Target: VCBS repeat-containing protein from the Bacteroidota/Chlorobiota group

Target sequence: MRVFIFLLILLPVNGLAQELPEWARQRLKAHENIFEVNNDFNPIFYVADFDGDDIPDIAIAVKNKLRDNMSGIIFYLGNETYFLAGGANGFGNAGGDFSWVDEWKIFDKEKTYQITFKENGDIEGDEEVLLNNPAISIRQTEGSGGLIYFNGEKFIWIHQGG

Starting minibinder sequence: QSSDSRYNWALDILIAYLAREAGNTAYVPDITDPDDYEGYIYKPASDEELEEKLEIALEILEEQ

Backbone model:
């Protein structure tokens, strides 16, 4: 009798995939040789209309297994496309490895600011930026940060510093 | 990092080729310039597009 109970207990341990939407889990499964979920991020995903086409998209924290397990965020867009921010690919001042990030969330306001730079790389000042889509904010507590934002053509880094 | 753009683009094309050889969808950046593809989304590639980009990607990788 107890042997059958132990077999039943194994079923509850398989709940890891229950948080991702089924469509997103399938998209990620097609990339399973490249990406794995990065559980150091909490939560591990956000759902929003990141590209502004009124179809839900998803941002998932991942590691790139082919590129030294570099941390990044993959966007699976509802129009059957995707984008990888970080995860070995450089992305503005955010760099190619997001292991420095300890806080991330949706930023869904119509206005923000961007740090501006002189040609020599020194900070010049800041300027207002208007947003038409929700963005992903990533930052280090009391340190560097910014937004991953789709501008209508491509994803850009909006640098906000510390 | 921006100096590595050509190399990273070429790796993404090679990965796309390997995906097609495994029977999966090949995804490539939705742009043709290896030197300036940061931020562009990846979309499914036709066999013709992939073969054209693969030739370029292999030349870039040989430059290393």
């Amino acid at each position: 009798m107890r042997v059958f109970i132990f077999l039943l207990i194994l079923l509850p341990v398989n709940g890891l995939a229950q948080e991702l939407p089924e469509w997103a889990r399938q998209r990620l499964k097609a990339h399973e040789n490249i990406f794995e979920v990065n559980n150091d991020f909490n939560p591990i995903f956000y759902v929003a209309d990141f590209d502004g086409d009124d179809i839900p998209d998803i941002a998932i924290a991942v590691k790139n297994k082919l590129r030294d397990n570099m941390s990044g965020i993959i966007f699976y867009l509802g129009n059957e496309t995707y984008f990888l921010a970080g995860g070995a690919n450089g992305f503005g001042n955010a760099g190619g490895d997001f292991s420095w990030v300890d806080e991330w969330k949706i930023f869904d306001k119509e206005k923000t600011y961007q740090i501006t730079f002189k040609e020599n790389g020194d900070i010049e000042g800041d300027e207002e930026v208007l947003l038409n889509n929700p963005a992903i904010s990533i930052r280090q507590t009391e340190g560097s940060g910014g937004l991953i934002y789709f501008n209508g053509e491509k994803f850009i880094w909006i640098h906000q510093g510390g | 990092q921006s100096s590595d753009s050509r190399y990273n683009w070429a790796l993404d094309i090679l990965i796309a080729y390997l995906a097609r050889e495994a029977g999966n969808t090949a995804y490539v950046p939705d742009i043709t310039d290896p030197d300036d593809y940061e931020g562009y989304i990846y979309k499914p590639a036709s066999d013709e597009e992939l073969e054209e980009k693969l030739e370029i990607a292999l030349e870039i990788l040989e430059e290393q």

All structures and binding outcomes here were computed predictions, with no measured affinities behind them.

## Round 1: Gly39Phe

Swapping a loop residue of the starting binder, Gly39Phe, was predicted to be strongly deleterious. Gly39 had made a backbone-to-backbone hydrogen bond with target Phe155, whereas the variant could not be placed reliably on the target. Glycine permits close approach and unusual backbone angles, so a bulky ring may have obstructed this pairing. The starting design was kept.

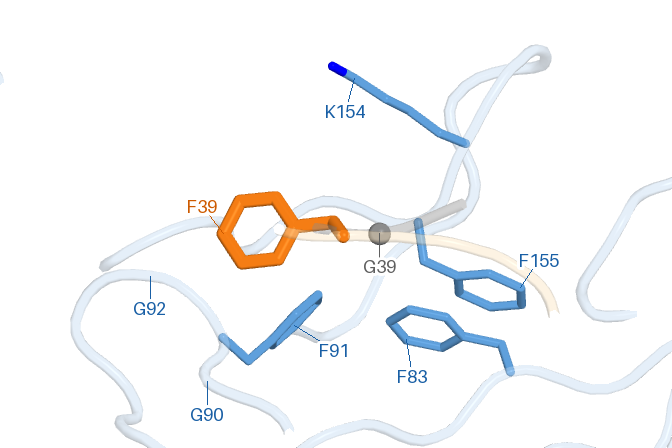
Gly39Phe, with the old side chain in gray, the new one in orange, and target residues including Phe91, Lys154 and Phe155 in blue. Dashes in these pictures mark polar contacts in a single prediction; only those that persist from model to model count as bonds in the text.

## Round 2: Gly39Phe/Ile41Val/Pro44Ser

The combination Gly39Phe/Ile41Val/Pro44Ser also came out as strongly deleterious in the prediction. In the starting design, binder Ile41 had rested against target Thr81 and Phe155, and binder Pro44 had grazed target Glu80. The variant gave no trustworthy complex. Since Gly39Phe alone had done the same, nothing could be concluded about the other two swaps.

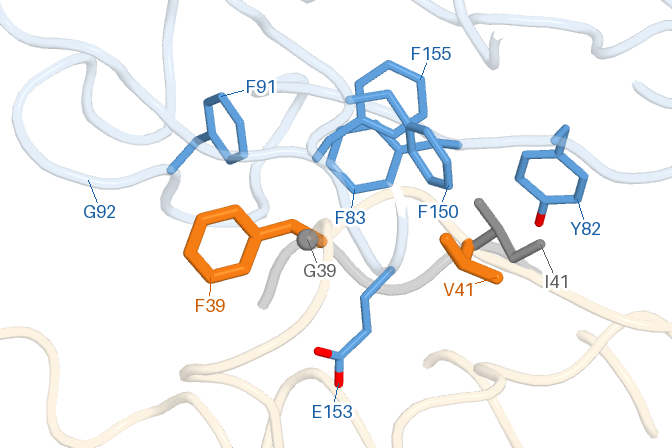
Ile41Val and Gly39Phe overlaid on the earlier design's pose, with target Tyr82, Phe91, Phe150 and Phe155.

## Round 3: Glu38Ser

Glu38Ser was predicted to be deleterious relative to the start. In the binder loop, Glu38 had lain against target Phe91 and hydrogen-bonded to the backbone of Gly92, while serine only brushed target Gly90 and Lys154. The binder's first helix also lost contacts with target Leu66 and Arg67. Removing a negative charge near the target lysine may have unsettled the loop.

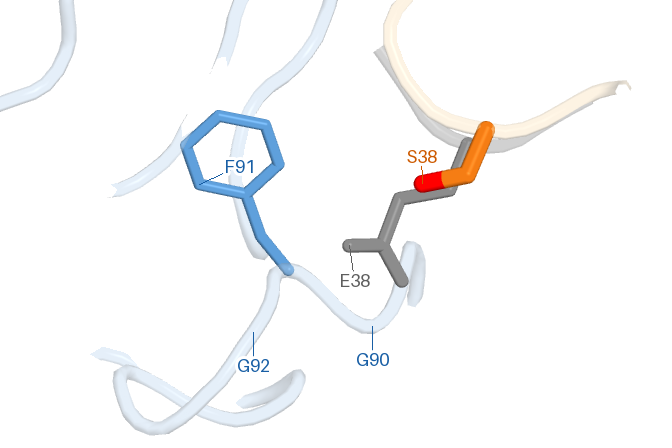
Glu38Ser beside target Gly90, Phe91 and Gly92.

## Round 4: Leu11Glu/Leu18Lys/Lys43Arg

For Leu11Glu/Leu18Lys/Lys43Arg, the predicted effect was deleterious. Leu11 in the binder's first helix had leaned on target Arg67, but glutamate found no stable partner despite its complementary charge. Binder position 18 had no lasting contact before or after, and position 43 still only skimmed target Thr81.

Binder Asp36 gained a salt bridge to target Lys154, while binder Asn8 and Ile15 let go of target Arg67 and Leu66, respectively. Lost packing at position 11 was a plausible cause, though that swap was not tested alone.

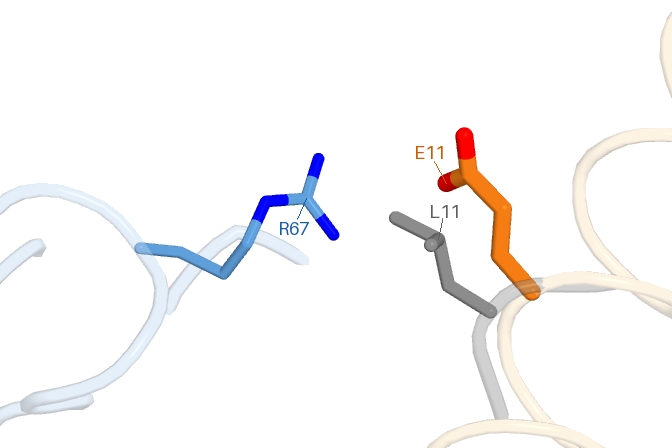
Leu11Glu shown with target Arg67.

## Round 5: Pro44Asn

Pro44Asn, in the binder's second strand, was predicted to be strongly deleterious. The proline had made only marginal contact with target Glu80, too little to explain why the variant had no reliable binding pose. Proline restricts backbone motion, so its role may have been to hold the strand in shape.

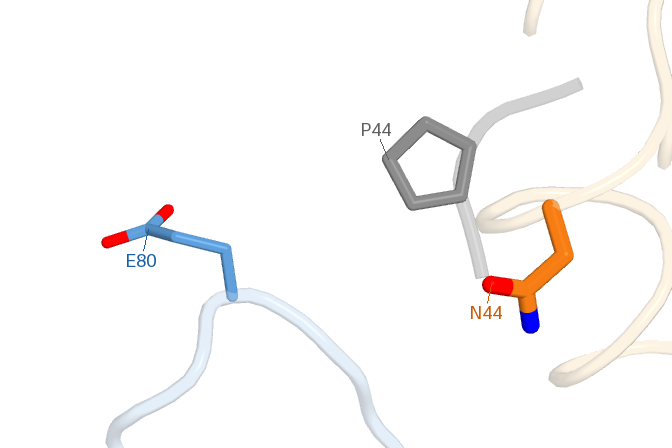
Pro44Asn superimposed on the earlier design's pose, next to target Glu80.

## Round 6: Tyr42Val

Tyr42Val was predicted to be beneficial and became the best design so far. On the binder's second strand, valine kept both the backbone pairing and the packing with target Tyr82, giving up the tyrosine's hydrogen bond to target Asn89.

Contacts along the first helix shifted too. Binder Tyr7 replaced Asn8 as a hydrogen-bond partner of target Arg67, and binder Asn8 reached the backbone of target Gly90. Binder Leu11 met target Ala88, though binder Ile15 lost target Leu66. A smaller side chain suited to a strand may have given the helix room to settle against the target loop around Asn89.

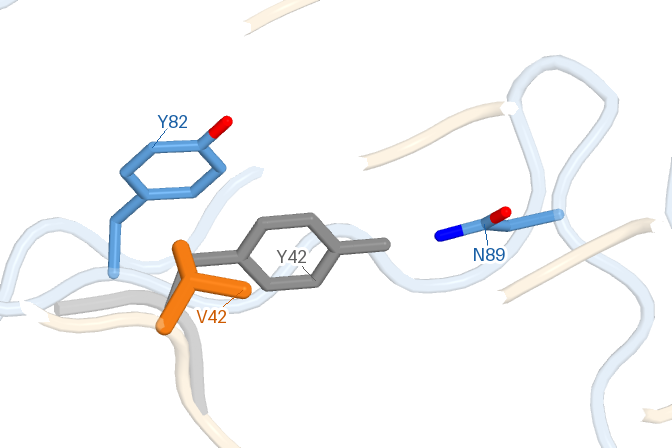
Tyr42Val with target Tyr82 and Asn89.

## Round 7: Leu11Tyr

Added to the Val42 design, Leu11Tyr had a beneficial predicted effect and was carried forward. The leucine had been sitting against target Ala88 and Asn89. Tyrosine lay against target Arg67 instead, and binder Tyr7 lost its hydrogen bond to that arginine. An aromatic ring offers a broad face to arginine's flat, positively charged end, which could account for the gain.

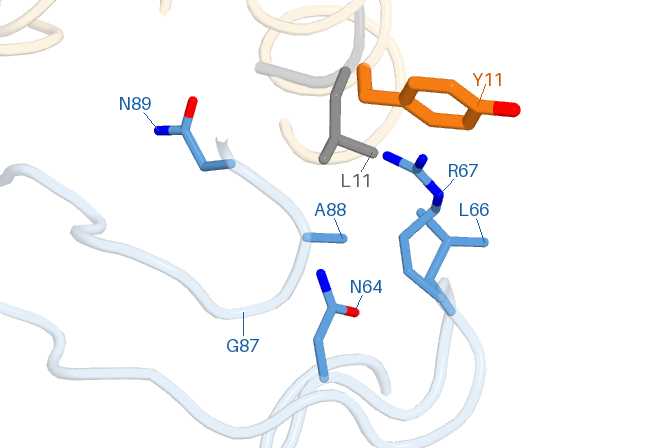
Leu11Tyr among target Leu66, Arg67, Ala88 and Asn89.

## Round 8: Asn8Asp/Ile41Leu/Val42Leu

The triple swap Asn8Asp/Ile41Leu/Val42Leu was predicted to be beneficial, and all three changes joined Tyr11 in the best design so far. Binder Asp8 formed a salt bridge with target Arg67. It lacked the asparagine's hydrogen bond to target Asn89, but still rested on that residue and bonded to the backbone of target Gly90.

Binder Leu41 retained target Thr81 and Phe155 and extended to Leu77 and Phe150 in the same largely hydrophobic patch. Binder Leu42 held target Tyr82 as valine had. Elsewhere, binder Ile15 gained target Phe35 and Leu66, binder Asn24 moved its hydrogen bond from the backbone of target Ala30 to that of Lys29, and binder Tyr27 left target Thr81. Charge pairing and fuller packing may both have helped, but their shares could not be separated.

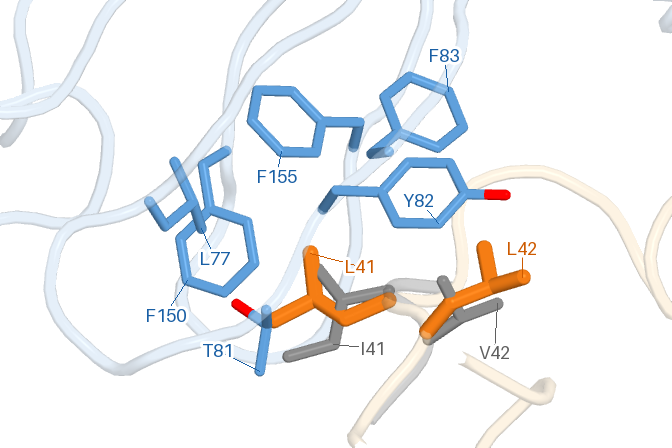
Ile41Leu and Val42Leu with target Leu77, Thr81, Tyr82, Phe150 and Phe155.

## Round 9: Ile15Asp/Tyr27Ala/Leu42Phe

Against the round 8 design, Ile15Asp/Tyr27Ala/Leu42Phe was predicted to be strongly deleterious. Binder Ile15 had covered target Ile34, Phe35 and Leu66, and aspartate abandoned them for a salt bridge with target Arg67. On the binder's first strand, Ala27 still touched target Tyr82 but lacked the tyrosine's hydrogen bond to target Arg27. Binder Phe42 preserved the leucine's contacts.

Binder Leu14 and Leu18 also came away from target Leu66, and binder Asn24 lost its bond to target Lys29. The new salt bridge apparently did not make up for the lost hydrophobic contact, although no single swap could be blamed.

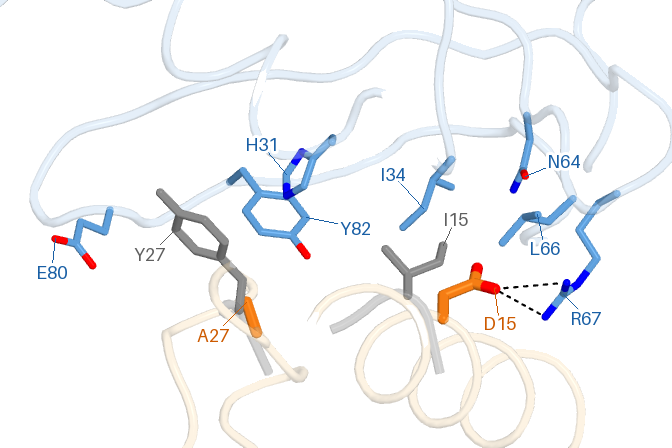
Ile15Asp and Tyr27Ala with target Ile34, Leu66, Arg67 and Tyr82.

## Round 10: Glu38Ala

A lone Glu38Ala swap gave a strongly deleterious prediction. The glutamate had engaged target Phe91 and the Gly92 backbone, and with alanine no dependable complex emerged. As with serine, the negative charge was gone, and alanine also lacked any side-chain hydrogen bonding. Both results suggested that this loop position favored an acidic group.

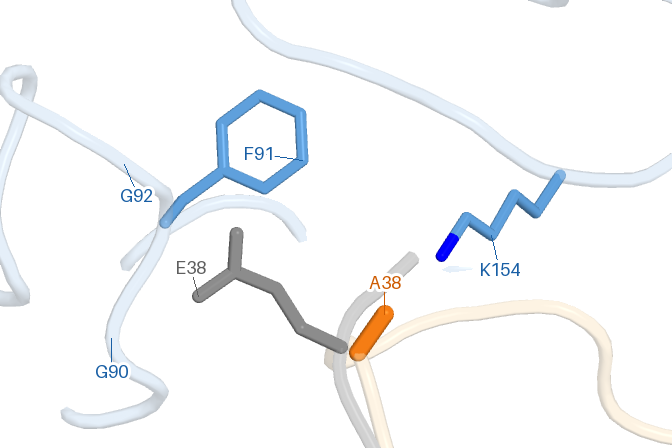
Glu38Ala placed on the earlier design's pose, with target Gly90, Phe91, Gly92 and Lys154.

## Round 11: Leu41Val

Leu41Val was predicted to be about neutral, so leucine stayed. Valine kept contact with target Thr81 and Phe155 but fell short of Leu77 and Phe150, while binder Glu38 picked up contact with target Gly90. The leucine's longer reach therefore seemed dispensable, a reason not to credit it for the gain in round 8.

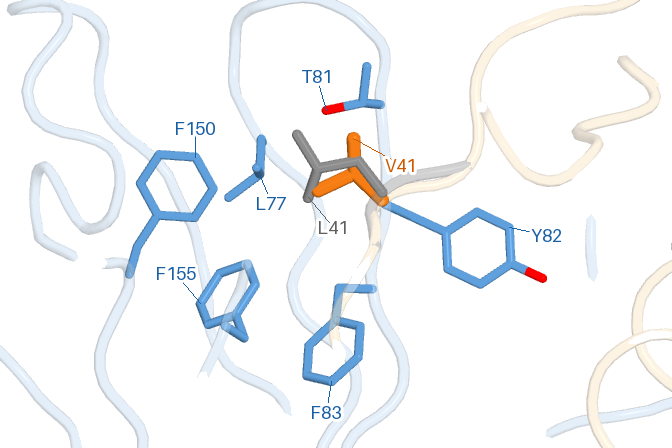
Leu41Val near target Leu77, Thr81, Phe150 and Phe155.

## Round 12: Asp8Glu/Leu14Ala/Glu38Gln

Together, Asp8Glu/Leu14Ala/Glu38Gln were predicted to be strongly deleterious. Binder Glu8 carried the same charge as aspartate but kept none of its contacts with target Arg67, Asn89 and Gly90. Binder Ala14 no longer reached target Leu66. Binder Gln38 retained target Phe91 and Gly92 and added a hydrogen bond to the Gly90 backbone.

Binder Tyr11, Asp12 and Ile15 lost contacts with target Arg67, Asn89 and Ile34, respectively, though binder Asp36 gained a salt bridge to target Lys154. The pattern pointed to a loosened first helix, but the missing charge at position 38 could also have contributed.

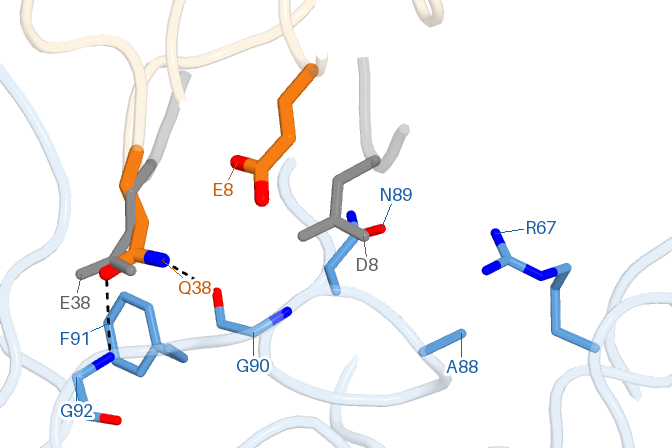
Glu38Gln and Asp8Glu with target Arg67, Asn89, Gly90, Phe91 and Gly92.

## Round 13: Asp12Asn

The prediction for Asp12Asn in the first helix was deleterious. Asparagine preserved the hydrogen bond to target Asn89, and binder Tyr37 gained one to the same residue. The losses lay elsewhere: the salt bridge from binder Asp8 to target Arg67, and the packing of binder Leu14 and Ile15 against target Leu66 and Phe35, respectively. Removing a negative charge from this helix may have altered how it sat beside the arginine.

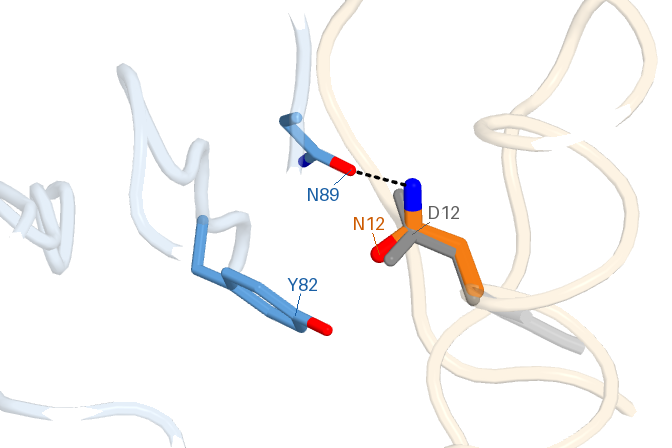
Asp12Asn alongside target Tyr82 and Asn89.

## Round 14: Pro44Ile

Pro44Ile was predicted to be strongly deleterious. In the best design so far, the proline rested against target Glu80, and with isoleucine the binder had no convincing placement. Both a polar and a hydrophobic replacement had now fared badly, supporting the inference that proline mattered for its backbone geometry.

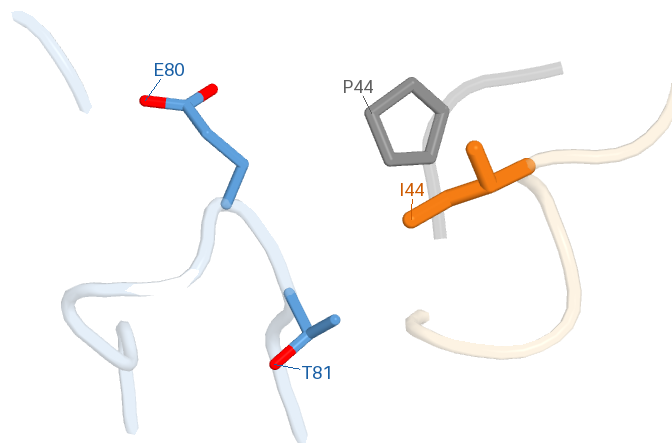
Pro44Ile overlaid on the earlier design's pose, with target Glu80 and Thr81.

## Round 15: Asn24Lys

In a binder loop, Asn24Lys had an essentially neutral predicted effect and was not adopted. Lysine kept the hydrogen bond to the backbone of target Lys29 and the contact with Ala30, and it added a salt bridge to target Glu32. The costs of shedding water and ordering a flexible lysine may have cancelled the value of that pairing.

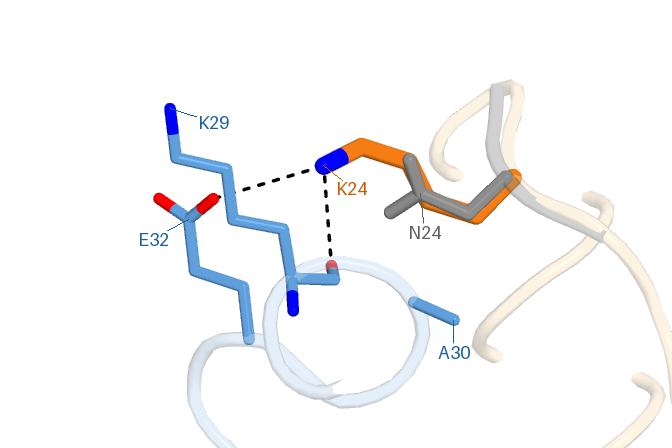
Asn24Lys with target Lys29, Ala30 and Glu32.

## Round 16: Tyr7Lys/Asp12Glu/Asn24Ser

Tyr7Lys/Asp12Glu/Asn24Ser was predicted to be deleterious. Binder Tyr7 had only grazed target Arg67, and lysine put a second positive charge close to it. Binder Glu12 kept the hydrogen bond to target Asn89 and added one to Tyr82. Binder Ser24 still touched target Ala30 but lost the bond to Lys29, and binder Ile15 parted from target Phe35. Repulsion at the arginine was a reasonable suspect, though the swaps were not tested separately.

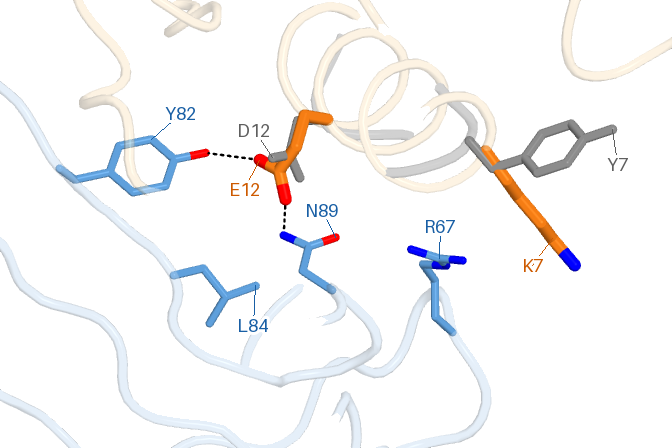
Asp12Glu and Tyr7Lys with target Arg67, Tyr82 and Asn89.

## Round 17: Glu38Asp

Shortening the loop's acidic side chain with Glu38Asp was predicted to be roughly neutral, and glutamate was retained. Aspartate gave up the contacts with target Phe91 and Gly92, and its backbone hydrogen-bonded to target Lys154 instead. Set beside the serine and alanine results, this suggested that negative charge mattered more here than the glutamate's particular contacts.

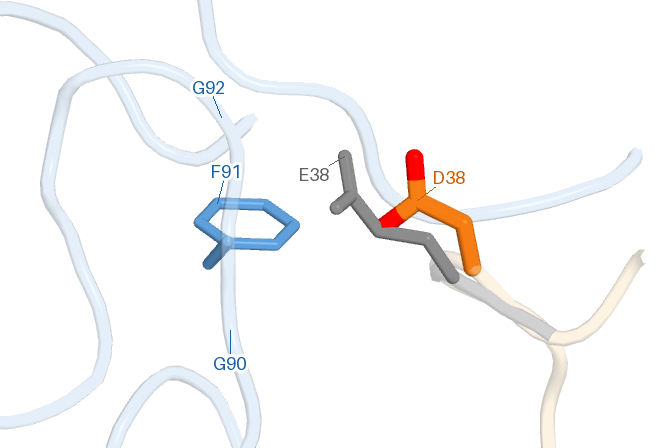
Glu38Asp beside target Gly90, Phe91 and Gly92.

## The final design

The best design overall came from round 8. It carried Asn8Asp/Leu11Tyr/Ile41Leu/Tyr42Leu, a set of swaps predicted to be strongly beneficial relative to the start.

Final sequence: QSSDSRYDWAYDILIAYLAREAGNTAYVPDITDPDDYEGYLLKPASDEELEEKLEIALEILEEQ

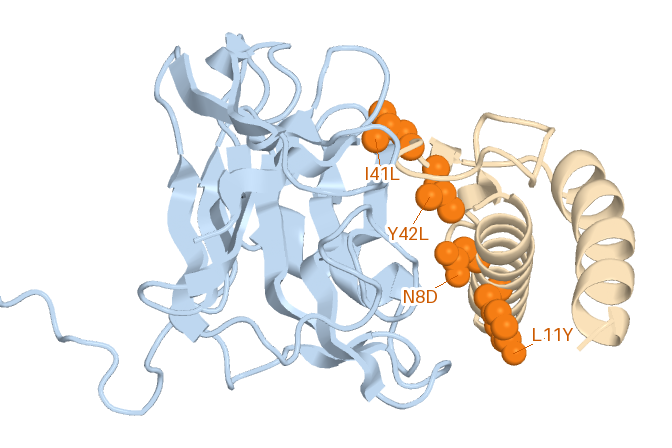
The whole final complex, with the target in pale blue, the binder in pale orange and the side chains that differ from the start as orange spheres.

## What the predictions favored

Along the binder's first helix, the predictions favored acidic and aromatic residues facing target Arg67 and Asn89: aspartate at binder positions 8 and 12, and tyrosine at 11. Single swaps supported Tyr11 and Asp12, while the case for Asp8 rested on combined ones. Further along, binder Leu14, Ile15 and Leu18 supplied hydrophobic cover for the patch formed by target Ile34, Phe35 and Leu66. Binder Asn24 and Tyr27 added hydrogen bonds to the target helix bearing Arg27 and Lys29, with lysine serving about as well at 24.

In the binder's loop and second strand, the favored pattern was an acid of either length at 38, glycine at 39 for backbone pairing with target Phe155, and proline at 44. Leucine or valine suited position 41, against target Thr81 and Phe155. At 42, which paired with target Tyr82, valine was preferred to tyrosine, and leucine served in the final design.

The clearest things to avoid were bulk at binder position 39, a small uncharged residue at 38, replacement of Pro44 and loss of the charge at 12. Combined swaps also argued, less firmly, against lysine near target Arg67 and against acids at binder positions 11 or 15. An added salt bridge did not by itself mean better predicted binding, especially when the first helix lost its packing.